# A minibinder against a bacterial NIPSNAP family protein

Target sequence: MTMLCIIRYEIDPFQRDAFKHYAEQWGRIIPRCGGHLVGYFLPWQGTNYVGWGLIALESLSAYETYQERLRQDPDAQKNFAFAHEKRFISKEERNFVEVVDGTFDIPAMKP

Starting binder, 63 residues: MKYNLPDEFYEVAEEAYDKLKNGRASLSPRDLEFYETILNAARYQFGFSDDDIEEIADEYRSR

Predicted structure:
């Protein structure tokens, strides 16, 4: 079962660049740990403080392997600490959802 | 040390654990939410159980 982890972040709007750096680090770390990073999304229009991170996993066992790899990746551990030391994320809401077959087809946004 | 984490990870986890365990009643709603977010992130992102977090905090305090 393909699953999607949807993370809603409430971000300090005066530390937007710090959150961007945080997201860029995950852009390198998550794929090498076996997560399929759909993307990180900064606030643009609407709120000035809501951001999103979307990670897909192909199964529960892939998710458990991903967590294990993150536990052994010092960069992942340091990125986690960086965010919480700087306090630019005041709230994270995680929702784990099942993808409905045939509806998860994001066109390539190629280089 | 059982977990072999960076010092900054230990510091963040220990602070959140301590604030929620020993100071919960004195936390503002905003601070409560902040510290709970930290421990929930550790659980869901890294798979650390509540027992793991307690041990991580204990290891840091015993340094």
């Amino acid at each position: 079962m393909t699953m999607l982890c949807i993370i809603r972040y409430e971000i300090d709007p005066f530390q937007r660049d710090a959150f961007k750096h945080y997201a860029e680090q995950w852009g390198r770390i998550i794929p090498r740990c076996g997560g399929h990073l759909v993307g990180y999304f900064l606030p643009w229009q609407g709120t000035n403080y809501v951001g999103w991170g979307l990670i897909a996993l192909e199964s529960l066992s892939a998710y458990e392997t991903y967590q294990e790899r993150l536990r052994q990746d010092p960069d992942a551990q340091k990125n986690f600490a960086f965010a919480h030391e700087k306090r630019f994320i005041s709230k994270e809401e995680r929702n784990f959802v099942e993808v409905v077959d045939g509806t998860f087809d994001i066109p390539a946004m190629k280089p | 040390m059982k977990y072999n984490l960076p010092d900054e990870f230990y510091e963040v986890a220990e602070e959140a654990y301590d604030k929620l365990k020993n100071g919960r009643a004195s936390l503002s709603p905003r601070d409560l939410e902040f510290y709970e977010t930290i421990l929930n992130a550790a659980r869901y992102q890294f798979g650390f159980s509540d027992d793991d977090i307690e041990e991580i905090a204990d290891e840091y305090r015993s340094r």

The site combined a helical surface of the target, including Arg71, Gln77, Phe80 and His84, with the Arg87 loop and a strand carrying Lys91, Glu92 and Arg94. The binder met it with two helices and their flanking loops. All structures and binding outcomes here came from computation, not measurement.

Each round mutated the running best, initially the starting binder. Below, Trp26 and residues numbered 63 or higher belong to the target; all others belong to the binder.

## Along the two binder helices

Round 1 combined V12I in helix 1 with E33R in helix 2, and was predicted to be severely damaging. Ile12 added target Phe80 to valine's contacts with Ala81 and His84, but Leu5 and Phe9 lost Gln77. Arg33 replaced a salt bridge to target Lys91 with a pairing of positive charges, a plausible cost.

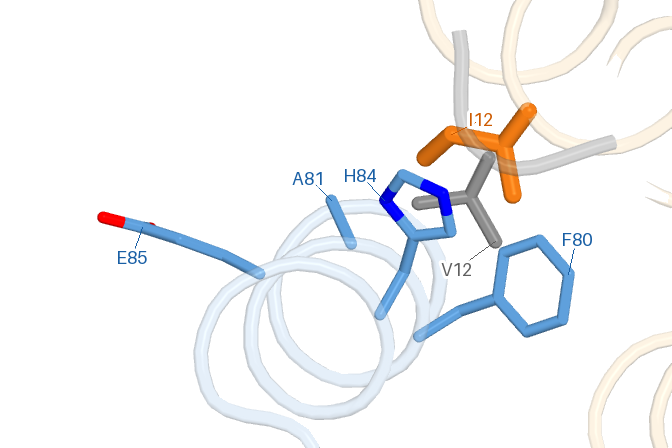
V12I near target Phe80, Ala81 and His84, with the old side chain gray, the new one orange and target residues blue. Here and below, any dashes link polar atoms that lie close in one sampled model; the text follows the consensus of the predictions, so the two can differ.

In round 2, P6D and Y44F were predicted to impair binding greatly. Asp6, in the N-terminal loop, gained a backbone hydrogen bond to target Gln77 but lost proline's packing against Lys78. Phe44, in helix 2, kept the backbone bonds to Tyr63 and Gln67 and the Phe96 contact, but left Arg94.

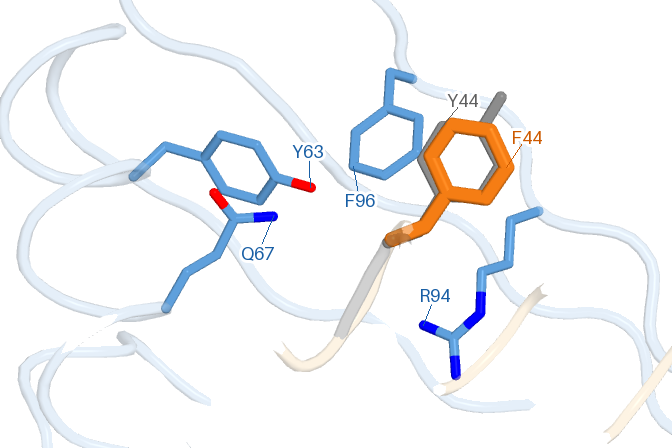
Y44F beside target Tyr63, Gln67, Arg94 and Phe96.

Round 3 paired E8R with D31E, a combination predicted to be highly damaging. Glu8 had rested against target Ala81, and Asp31 had formed a salt bridge with Arg87. The variant could not be placed reliably, leaving the effects of the charge reversal and the longer acid unexplained.

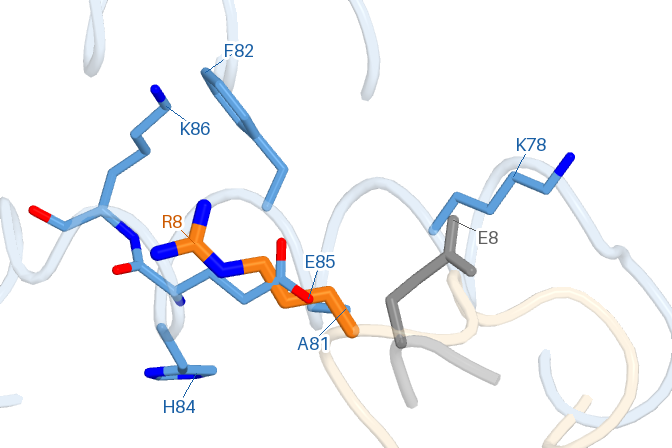
E8R laid onto the earlier design's pose, near target Lys78, Ala81 and Glu85.

E33R, F34H and I38V, all in helix 2, were predicted to impair binding in round 4. His34 retained target His84 and Arg87 and added a hydrogen bond to the latter, while Val38 preserved packing on Phe80 and His84. Arg33 moved from Lys91 to Ser90, losing the salt bridge and making it a possible culprit.

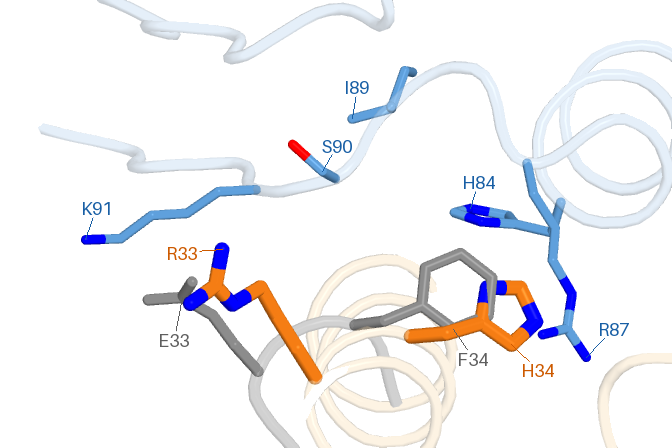
F34H and E33R near target His84, Arg87, Ser90 and Lys91.

## Helix 2 and the flanking loops

Round 5 introduced G47S and F48Y after helix 2, and was predicted to be very damaging. Gly47 had grazed target Gln67 and Arg71, and Phe48 had lain against Arg71. No dependable pose emerged. Glycine may have allowed a turn that serine disfavors, though neither mutation was isolated.

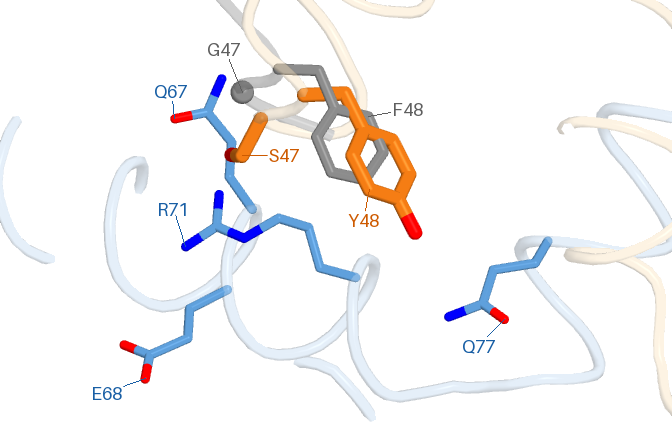
F48Y and G47S laid onto the earlier design's pose, near target Gln67 and Arg71.

For round 6, T37Y with A42W was predicted to impair binding sharply. Tyr37 exchanged target Lys91 for Ile89 and kept Glu92, while Trp42 met Phe80 as alanine had. Leu5 lost Gln77 and Pro6 lost Lys78, suggesting that the bulky rings shifted the binder.

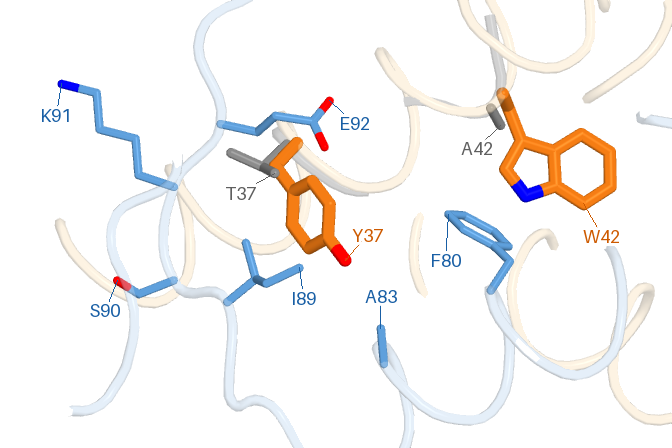
T37Y and A42W near target Phe80, Ile89, Lys91 and Glu92.

Round 7, E33D with A41L, was predicted to be damaging. The shorter Asp33 touched target Lys91 without forming the salt bridge. Leu41 stayed on Phe80 and found no new partner, while Val12 shifted from Ala81 to Phe80, perhaps reflecting crowding.

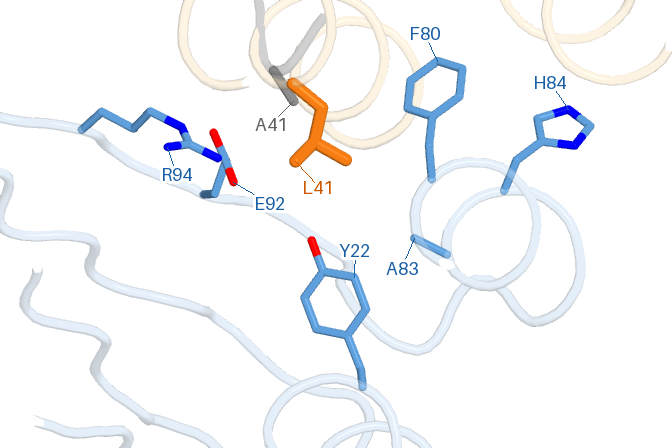
A41L near target Phe80, His84 and Glu92.

Together, L5K, F34Y and F48Y were predicted to impair binding severely in round 8. The original side chains had packed against target Gln77, the His84–Arg87 pair and Arg71, respectively. All became more polar, but without a trustworthy pose the cause stayed unclear.

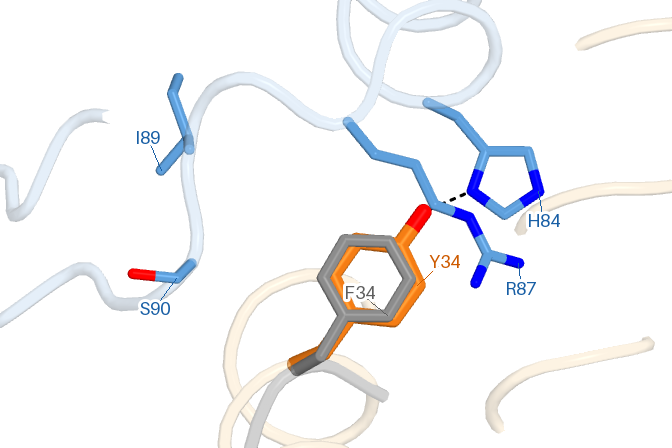
F34Y near target His84, Arg87 and Ile89.

Round 9 brought I38M, Y44F and F48H, predicted to be strongly damaging. Ile38 had lain against target Phe80 and His84, Tyr44 against Arg94 and Phe96, and Phe48 against Arg71. Placement was again uncertain, as in both earlier rounds that replaced Phe48.

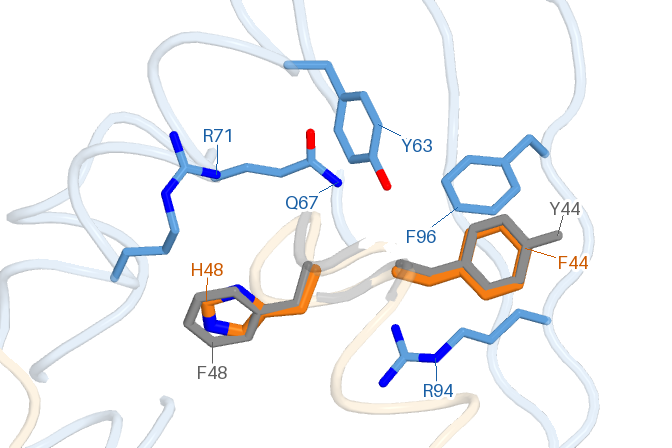
Y44F and F48H near target Arg71, Arg94 and Phe96.

## Facing the target strand

In round 10, F9L, E11V and A41E were predicted to impair binding greatly. Leu9 kept target Gln77 and Phe80, and Val11 removed a like-charge pairing with Glu85 but made no lasting contact. Glu41 gained a salt bridge to Arg94, yet put its charge beside Glu92 and aromatic Phe80, which may have outweighed that gain.

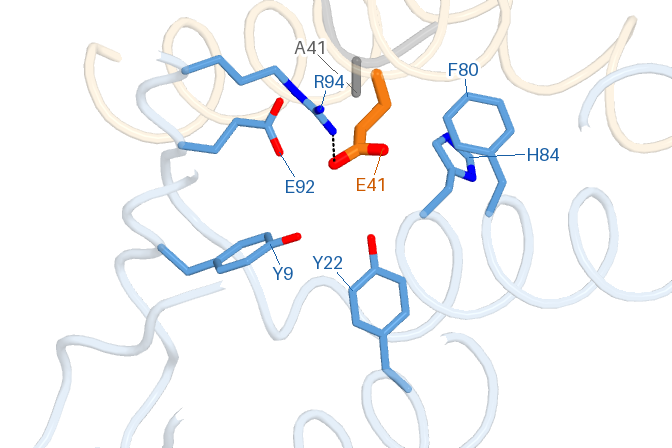
A41E near target Phe80, Glu92 and Arg94.

P6T and Y44D, in round 11, were predicted to improve binding and entered the running best. Thr6 kept target Gln77 and Lys78, reached Pro74 and formed a backbone hydrogen bond to Gln77. Asp6 had also made that bond, so threonine's broader packing may have mattered more. Asp44 gave up packing on Arg94 and Phe96 but retained the backbone bonds to Tyr63 and Gln67, while Gln45 gained a hydrogen bond to Arg94.

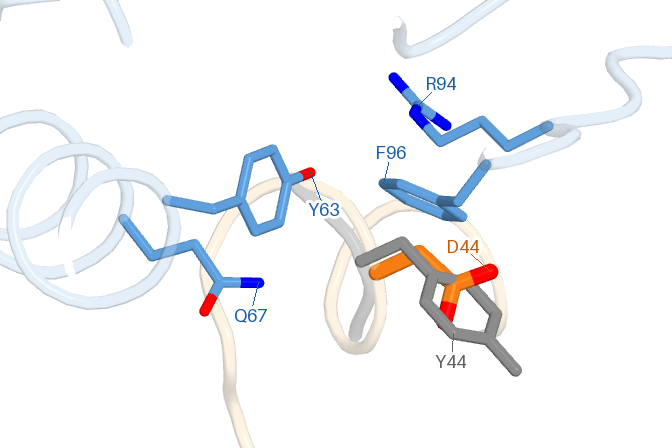
Y44D beside target Tyr63, Gln67, Arg94 and Phe96.

Round 12 joined F34H to T37L; the pair was predicted to be advantageous and was carried forward. His34 kept phenylalanine's packing and added hydrogen bonds to target Arg87 and the His84 backbone. Where threonine had touched Lys91 and Glu92, Leu37 spread across His84, Ile89, Ser90 and Lys91, plausibly burying more nonpolar surface. Glu33 lost its salt bridge to Lys91, so that link appeared dispensable here.

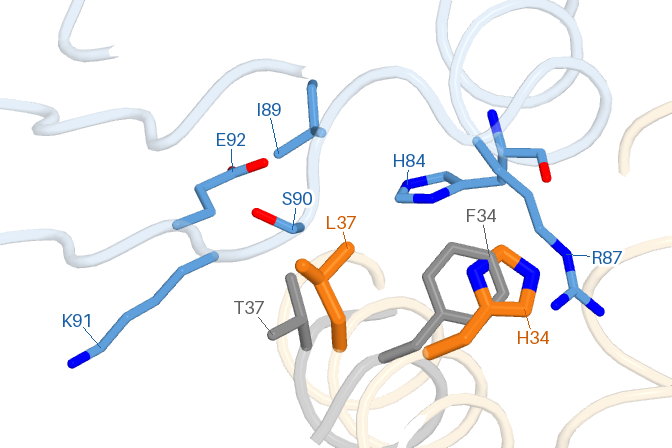
T37L and F34H near target His84, Arg87, Ile89 and Lys91.

## Around target Phe80 and Gln77

Round 13 combined I38V, A41G and A42L, which were predicted to improve binding and joined the running best. Val38 still packed on target Phe80 and His84, and Gly41 only brushed Phe80. Leu42 packed against that ring, which Ala42 had by then scarcely reached. Moving bulk from positions 38 and 41 to 42 may have fitted the ring better, although His34 lost its hydrogen bond to Arg87.

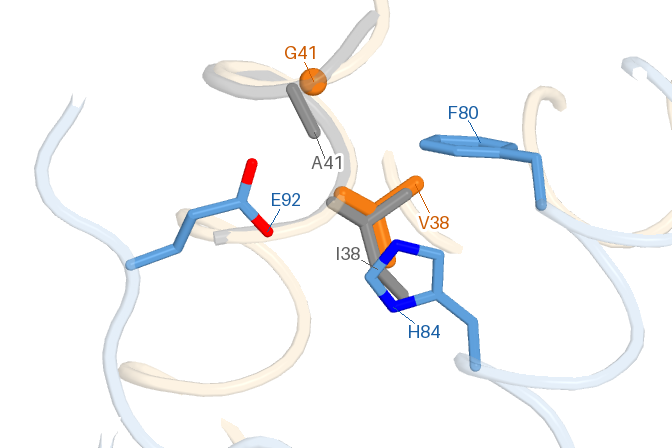
I38V and A41G near target Phe80, His84 and Glu92.

V12L with F46Y was predicted to be damaging in round 14. Leu12 added target Phe80 to its contacts. Tyr46, in helix 2, gained a hydrogen bond to the Ala76 backbone but lost phenylalanine's packing on Gln77, while Leu37 left His84 and Ile89.

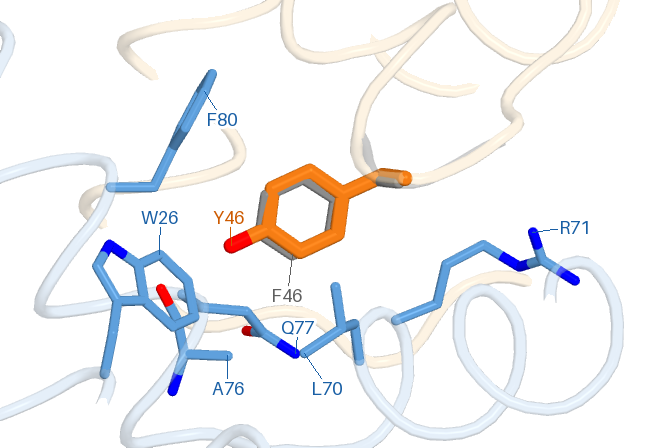
F46Y among target Leu70, Arg71, Ala76, Gln77 and Phe80.

Round 15 paired F46Y with H34T and was predicted to impair binding. Thr34 hydrogen-bonded to target Arg87 but lost histidine's contact with His84. Tyr46 again bonded to the Ala76 backbone, now losing packing on both Ala76 and Gln77. Its hydroxyl may have disturbed a snug fit, though it was never tested alone.

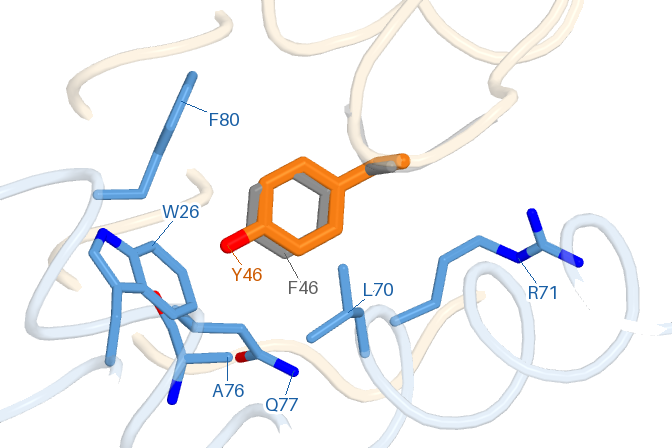
F46Y near target Trp26, Leu70, Ala76 and Phe80.

In round 16, F9Y and D31L were predicted to be damaging. Tyr9 kept the same partners, target Gln77 and Phe80. Uncharged Leu31 could not form aspartate's salt bridge and hardly touched Arg87, the likelier source of the loss.

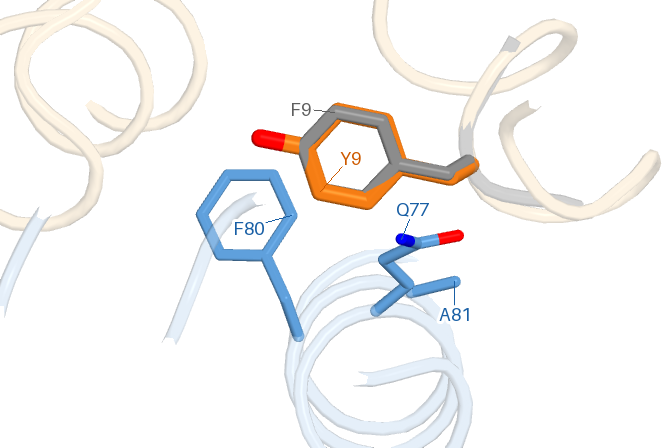
F9Y beside target Gln77, Phe80 and Ala81.

Round 17 made the loop mutations L5I and F48L, predicted to impair binding. Ile5 largely withdrew from target Gln77, although Asn4 and Thr6 gained hydrogen bonds to it. Leu48 still touched Arg71, but lacked the aromatic face that can suit an arginine.

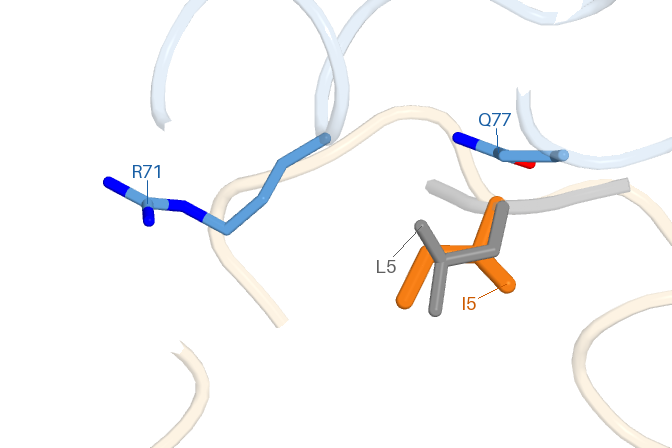
L5I near target Arg71 and Gln77.

## What the target wants

The overall best was the round 13 design, carrying P6T, F34H, T37L, I38V, A41G, A42L and Y44D. It was predicted to bind far better than the start, with a confidently modelled interface.

Final binder: MKYNLTDEFYEVAEEAYDKLKNGRASLSPRDLEHYELVLNGLRDQFGFSDDDIEEIADEYRSR

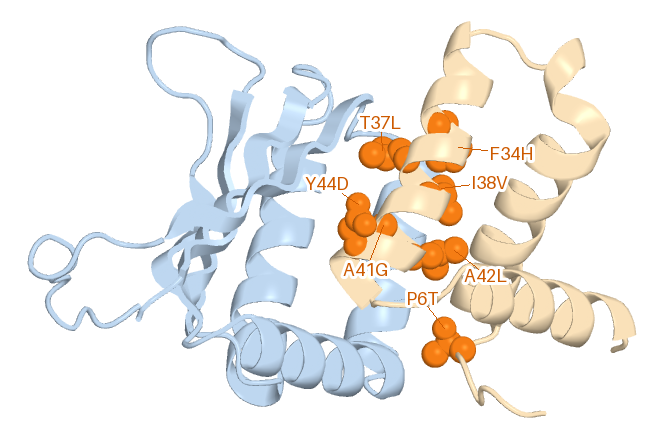
The final complex, with the target pale blue, the binder pale orange and side chains that differ from the start as orange spheres.

Because mutations always came in groups, single-position preferences remained inferences. The predictions favored nonpolar cover for target Phe80 and His84 from binder Phe9, Val12, Val38 and Leu42, with little bulk at 41 and Leu37 reaching Ile89. Phe46 anchored the binder among Leu70, Arg71, Ala76, Gln77 and Phe80, with aromatic Phe48 against Arg71.

At the edges, they favored Leu5 and Thr6 along Gln77, an acid and a polar ring (Asp31 and His34) at Arg87, and Gln45 against Trp26 and Arg94. Position 44 held Tyr63 and Gln67 through its backbone and needed no ring.

The predictions argued against large aromatics at 37 and 42, larger side chains at 12 and 41, arginine at 33, tyrosine at 46, and replacing Asp31 or Phe48. An extra hydrogen bond or salt bridge often failed to compensate when nearby packing was lost.